# Varying a nanobody against a bacterial cupin

A loop proline sits against the nanobody's hydrophobic side chains at this site on the target, a bacterial cupin domain protein. Around it lie a threonine, a tyrosine and several charged residues. Nothing here is measured: structures and binding effects alike are computed.

Target: MNTNVLKDIPYADDKMGKRKVVDTDDILIMQIALKPGQAVPDHNANSNVHLLIIEGTITANLDGTENTLEKGSLTPVAYKTPMQIKNKTDTPATFLVLKTPNPAKMS

Starting nanobody: QWQLVESGGGLVQAGGSLRLSCTASGRSFSTYNDGWYRQTAGNEREWVAFIFTFDQPIYADSVKGRFTISRDNAKNTVYLQMNSLKPEDTAVYYCARYVERLRTKKREPYWGQGTPVTVSS

Predicted complex (target, then binder):
């Protein structure tokens, strides 16, 4: 089954929205949707991650370095890197979190 | 090029309704994201509603259930139906259109001139 990440984007009212796009042993792909002012809960990367911005602009603090990630950017984040991710803009944003391998295979 | 013209603002009593229109000059597409924003004196512009390329609407919490964003691609027009208006909805309302540019990943929306809305108690 294919997913169009531009359709039925999982925005939520009081917290970040999310959905699984791909869930296999080799890769987990999550889609995150952030209305203006919403954030992902702070955490360390639980696999090797790439962030792909689909719409809008995301601010990502990766191990203390702040990055402004615009539509189309693909940003690697190494396993265990501390991440703080926020939508600091007045425009809705959505991005993919590509995790290789699936975090269930990391430990 | 894109030029956006808002209309439909005015004075209305609390509990009333207004329909704002934003007409874009140029081609008729269903391939851009459009938004409505509002601004009161002395404050930053506030997001109100957004409609994605595939016509998915989303709303700020303060207007959800009262406002409806829609688009008529044949008329190249985006609407904001505002029902159950409250005095705190008083603002200048702006439409914005986000257009994909093939050579750049930076996105600067096109803005309309604004249409004032006053909701009296």
């Amino acid at each position: 089954m294919n997913t169009n990440v531009l359709k039925d984007i999982p925005y939520a009212d009081d917290k970040m929205g999310k959905r699984k796009v791909v869930d296999t042993d080799d890769i987990l792909i999550m889609q995150i949707a952030l209305k203006p002012g919403q954030a992902v809960p702070d955490h360390n990367a639980n696999s090797n991650v790439h962030l792909l911005i689909i719409e809008g602009t995301i601010t990502a603090n990766l191990d203390g370095t702040e990055n402004t990630l615009e539509k189309g950017s693909l940003t690697p984040v190494a396993y265990k890197t501390p991440m703080q991710i926020k939508n600091k803009t007045d425009t809705p944003a959505t991005f993919l979190v590509l995790k290789t391998p699936n975090p269930a295979k990391m430990s | 090029q894109w030029q956006l013209v808002e209309s439909g603002g005015g004075l209305v009593q609390a509990g009333g309704s207004l329909r704002l229109s934003c007409t874009a000059s140029g081609r008729s597409f269903s391939t851009y994201n459009d938004g409505w924003y509002r601004q009161t004196a002395g404050n930053e512009r506030e997001w109100v509603a957004f409609i994605f390329t595939f016509d998915q609407p989303i709303y700020a919490d303060s207007v959800k259930g009262r406002f409806t964003i829609s688009r008529d691609n044949a008329k190249n027009t985006v609407y904001l139906q505002m029902n159950s208006l409250k005095p705190e909805d008083t603002a200048v309302y702006y439409c914005a259109r986000y257009v994909e540019r093939l050579r750049t990943k930076k996105r600067e929306p096109y803005w309309g001139q604004g249409t004032p809305v006053t909701v009296s108690s």

Numbering is sequential along each chain, not by an antibody scheme, and that proline is Pro92. Each variant is built on and compared with the best design so far, called the template.

1. Binder phenylalanine 54 to glutamate replaces a CDR2 ring that rests on target Leu6 and Lys7. Computed binding goes down. No reliable binding pose emerges, perhaps because a carboxylate is a poor partner for leucine.

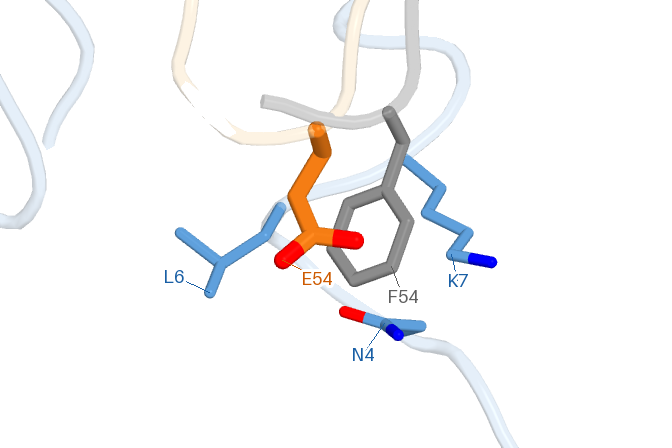
Phenylalanine 54 (gray, old) to glutamate (orange, new), with target Asn4, Leu6 and Lys7 in blue. These views use one predicted model apiece and draw its polar contacts as dashes; the text counts only contacts that most of the models share.

2. Aspartate 55 to glycine removes a CDR2 side chain with no lasting target contact. The modelled interface improves greatly, and this becomes the template. Glycine makes no steady contact either, but binder Phe52 now reaches target Glu55, and binder Ile58 reaches target Lys35. Glycine may let the loop settle differently, or shedding a negative charge may suit this acidic site.

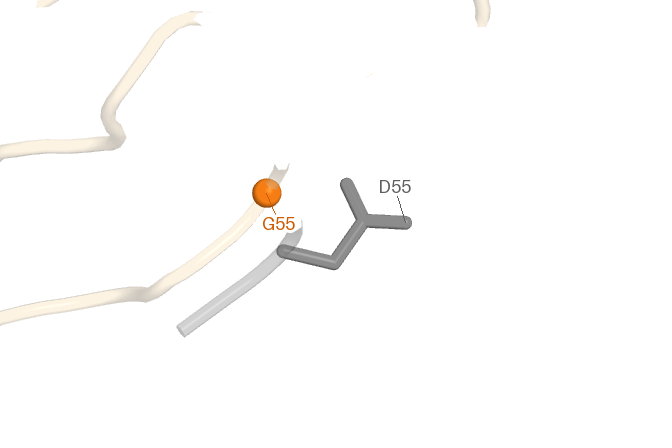
Aspartate 55 to glycine, with no target residue near enough to draw.

3. Tyrosine 98 to methionine swaps out a CDR3 ring lying against target Thr91. The calculation strongly disfavors it. Methionine only grazes the threonine, suggesting that a flexible chain covers this spot less well than a flat ring.

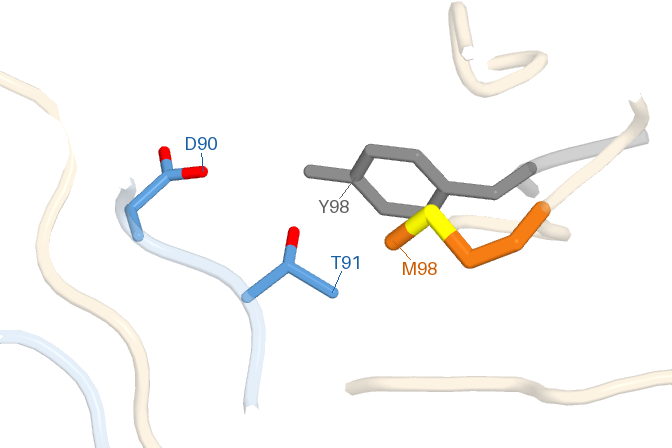
Tyrosine 98 to methionine, beside target Asp90 and Thr91.

4. Phenylalanine 50 to leucine comes with tyrosine 59 to asparagine. The phenylalanine covers target Thr91 and Pro92, while the tyrosine's backbone hydrogen-bonds to target Lys35. The pair comes out behind in the prediction. The backbone bond survives, but leucine hardly reaches the ring's partners, making position 50 the likelier cause, though neither change is tested alone.

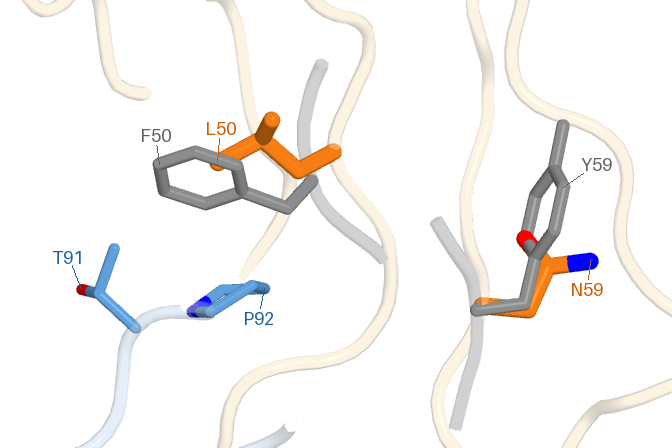
Phenylalanine 50 to leucine and tyrosine 59 to asparagine, with target Thr91 and Pro92.

5. Tyrosine 98 to lysine and lysine 106 to histidine alter the ring on target Thr91 and a side chain that brushes target Glu70. Computed binding drops sharply. Lys98 only skims target Gly56 and Thr57, and His106 has no stable partner. Losing the ring probably matters, as with methionine, but the histidine may contribute.

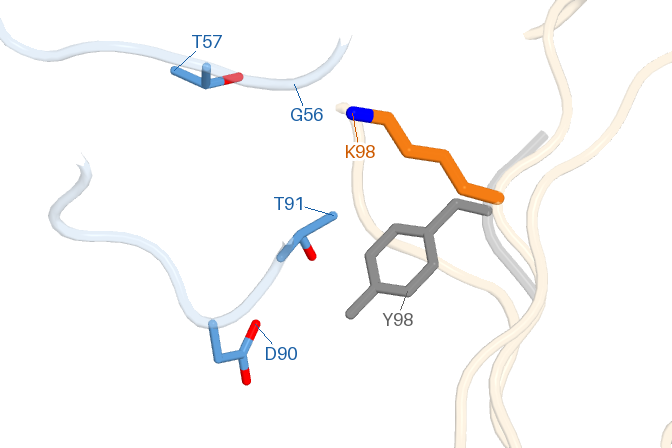
Tyrosine 98 to lysine, among target Gly56, Thr57, Asp90 and Thr91.

6. Glutamine 56 to histidine replaces a CDR2 residue that lies along target Asp8 and Ile9 and hydrogen-bonds to the Ile9 backbone. It is predicted to be strongly deleterious. The nanobody cannot be placed with confidence; a rigid ring may be unable to meet that backbone as the flexible amide does.

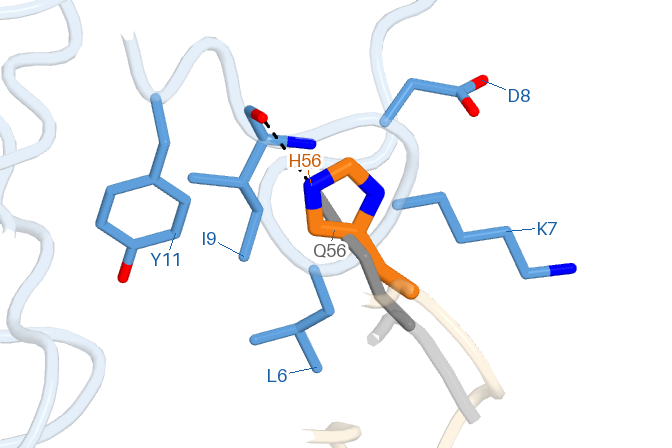
Glutamine 56 to histidine, near target Asp8, Ile9 and Tyr11.

7. Phenylalanine 52 to valine shrinks a CDR2 side chain touching target Ile9, Tyr11 and Glu55. The variant falls far behind in the prediction. There is no trustworthy pose to inspect, but valine is plausibly too short to bridge those residues.

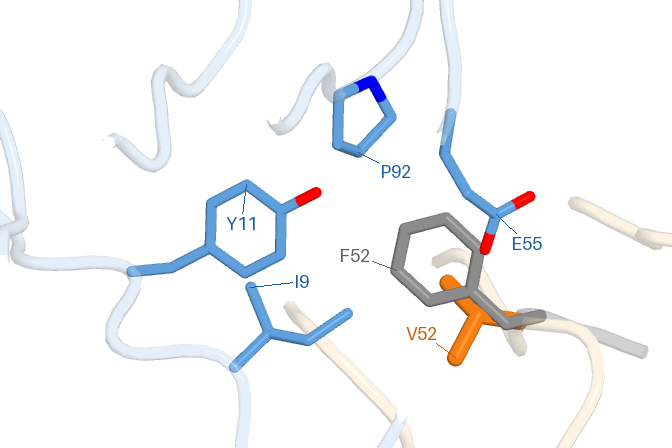
Phenylalanine 52 to valine, with target Ile9, Tyr11, Glu55 and Pro92.

8. Threonine 53 to histidine enlarges a CDR2 residue that has no steady hold on the target. Computed binding rises substantially, and the change is carried forward. His53 hydrogen-bonds to Glu55 on a target strand, taking over from binder Asn33. Binder Phe54 gains contact with target Ile9 and Glu55, and binder Tyr98 hydrogen-bonds to target Asp90. Histidine's longer reach probably lets it donate to a carboxylate that threonine misses.

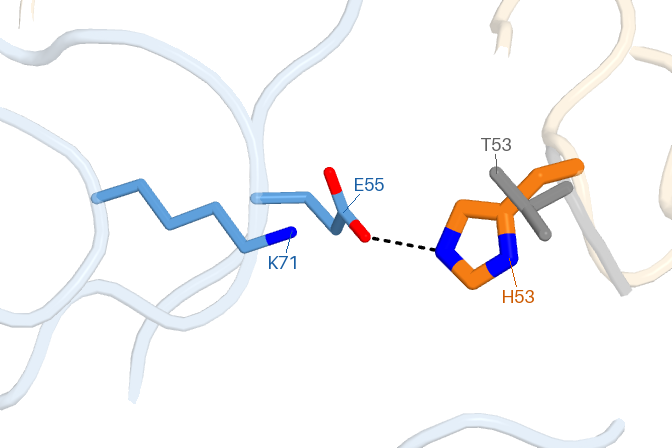
Threonine 53 to histidine, beside target Glu55 and Lys71.

9. Phenylalanine 52 to lysine is paired with glutamine 56 to tryptophan. In this template the phenylalanine meets target Tyr11, Glu55 and Pro92, and the glutamine still holds target Asp8 and Ile9. The pair is heavily disfavored by the calculation. No dependable pose results, and lost packing, a lost hydrogen bond or both could be responsible.

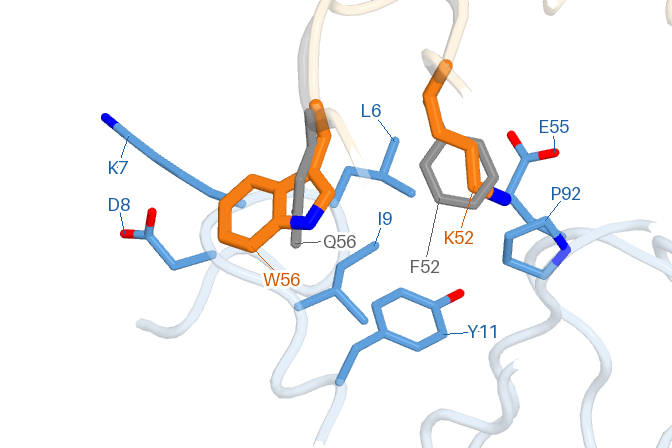
Glutamine 56 to tryptophan and phenylalanine 52 to lysine, laid onto the template's pose near target Asp8, Ile9, Tyr11, Glu55 and Pro92.

10. Phenylalanine 52 to lysine now stands alone, at the same junction of target Tyr11, Glu55 and Pro92. Computed binding goes down steeply. The pose is again uncertain, so the lysine is damaging enough without the tryptophan. Despite the nearby glutamate, this spot seems to need a broad nonpolar surface more than a positive charge.

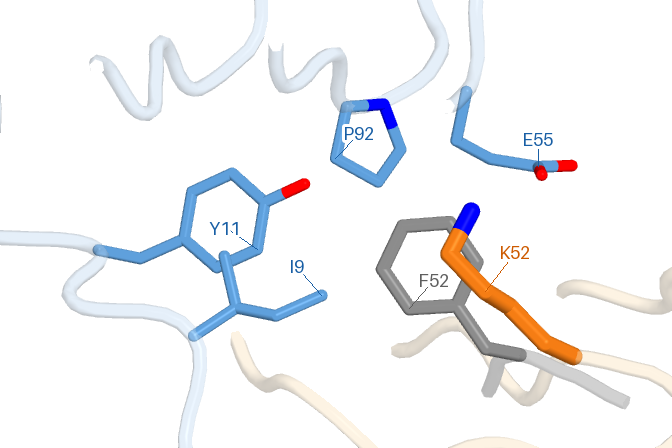
Phenylalanine 52 to lysine, with target Ile9, Tyr11, Glu55 and Pro92.

11. Tyrosine 98 to histidine changes the ring that touches target Thr91 and hydrogen-bonds to target Asp90. It is predicted to be about neutral, and the template stays. Histidine loses the bond but keeps the threonine contact, while binder Arg107 gains a salt bridge to target Glu70. Set beside methionine and lysine, this suggests that the ring matters more than the hydroxyl.

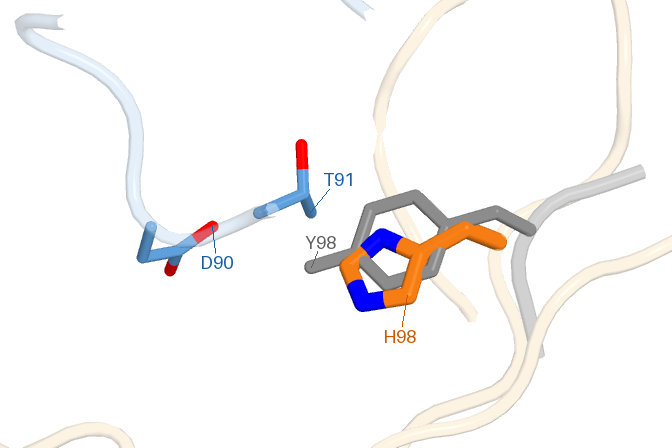
Tyrosine 98 to histidine, beside target Asp90 and Thr91.

12. Phenylalanine 54 to leucine trims a side chain now spanning target Leu6, Ile9 and Glu55. The modelled interface deteriorates. Leucine sits on target Leu6 and Lys7 instead, and binder His53 loses its bond to Glu55. The phenyl ring may help hold its neighbor in position.

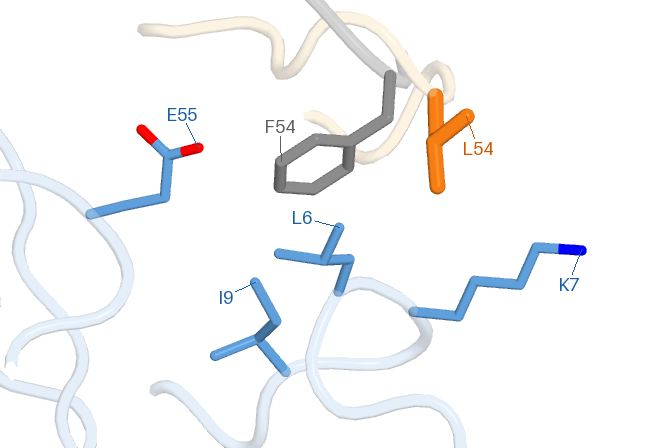
Phenylalanine 54 to leucine, with target Leu6, Lys7, Ile9 and Glu55.

13. Glutamine 56 to valine puts a small nonpolar residue where the amide meets target Asp8 and Ile9. The calculation disfavors it. Valine makes only glancing contact with target Leu6, presumably lacking both the length and the polar group needed to engage the target's backbone.

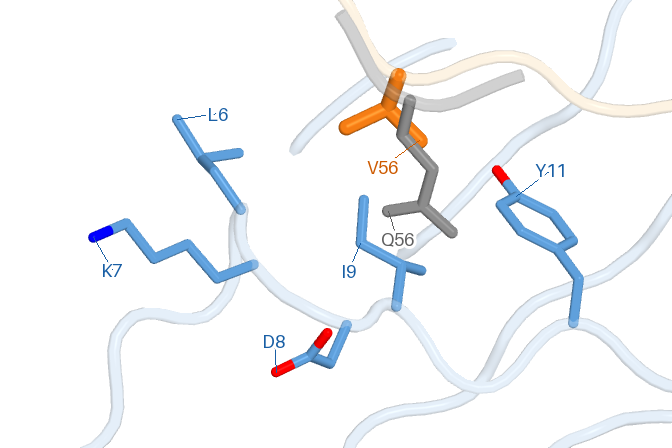
Glutamine 56 to valine, near target Leu6, Asp8 and Ile9.

14. Phenylalanine 50 to histidine makes the ring over target Thr91 and Pro92 more polar. Computed binding is essentially unchanged, so the template keeps phenylalanine. Histidine preserves both contacts, which leucine barely did, hinting that flatness counts for more than hydrophobicity here.

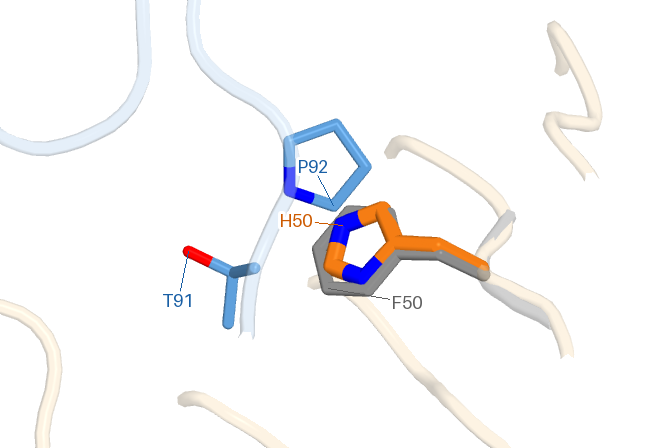
Phenylalanine 50 to histidine, with target Thr91 and Pro92.

15. Phenylalanine 29 to aspartate accompanies isoleucine 58 to valine. The phenylalanine, in CDR1, has no persistent target contact, while the isoleucine, in CDR2, touches target Tyr11, Lys35 and Pro92. The variant comes out ahead in the prediction and becomes the template. Valine keeps the same partners and aspartate gains none, so the contacts do not explain the gain, and neither change can be credited alone.

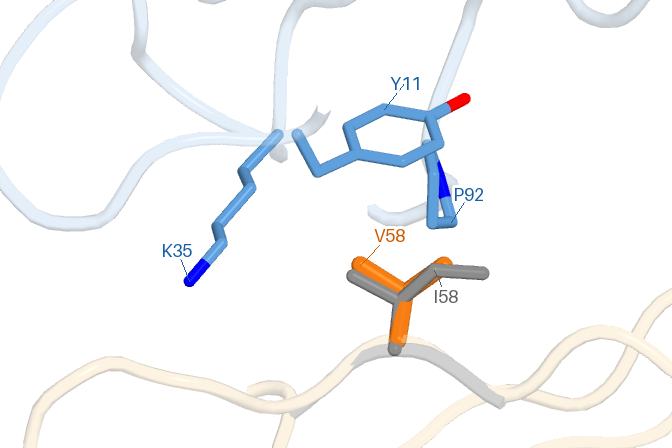
Isoleucine 58 to valine, among target Tyr11, Lys35 and Pro92.

16. Phenylalanine 52 to leucine and phenylalanine 54 to tyrosine alter the rings beside target Glu55. The first also meets target Tyr11 and Pro92, the second target Leu6 and Ile9. The modelled interface deteriorates severely. Leu52 merely brushes Ile9 and Tyr11, Tyr54 retains only Leu6, and binder His53 lets go of Glu55. The loop's fit appears disrupted, though the two changes cannot be separated.

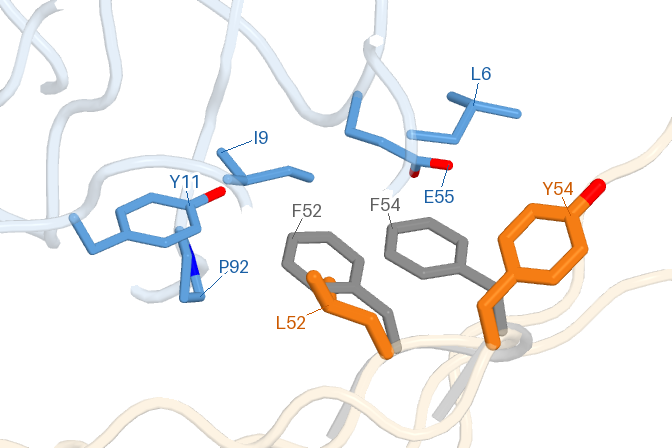
Phenylalanine 54 to tyrosine and phenylalanine 52 to leucine, with target Leu6, Ile9, Tyr11, Glu55 and Pro92.

The best design is variant 15, which combines aspartate 55 to glycine, threonine 53 to histidine, phenylalanine 29 to aspartate and isoleucine 58 to valine. It is far ahead of the start in the prediction, with a confidently modelled interface.

Final nanobody: QWQLVESGGGLVQAGGSLRLSCTASGRSDSTYNDGWYRQTAGNEREWVAFIFHFGQPVYADSVKGRFTISRDNAKNTVYLQMNSLKPEDTAVYYCARYVERLRTKKREPYWGQGTPVTVSS

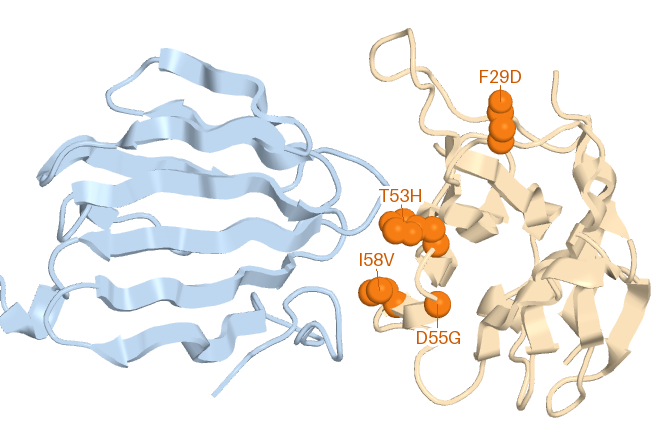
The final complex, with the target pale blue, the binder pale orange and side chains that differ from the start as orange spheres.

Against this target, the predictions favor an interface carried by CDR2. Phenylalanines at binder positions 52 and 54 cover target Leu6, Ile9, Tyr11 and Pro92, with a histidine between them bonding to target Glu55. Glycine is preferred to aspartate at 55, and glutamine at 56 engages the backbone of target Asp8 and Ile9. Binder positions 50 and 98 appear to need flat rings against target Thr91, with histidine acceptable at either, while a compact hydrophobic residue suits 58.

Other contacts persist but are never varied: binder Trp47 on target Pro92, binder Tyr37 on target Asp90, and salt bridges from binder Asp61, Lys64 and Glu100 to target Lys35, Asp13 and Lys71, respectively. The calculations argue against trading the rings at 50, 52, 54 and 98 for aliphatic or charged side chains, and against replacing the amide at 56 with a ring or a short branched group.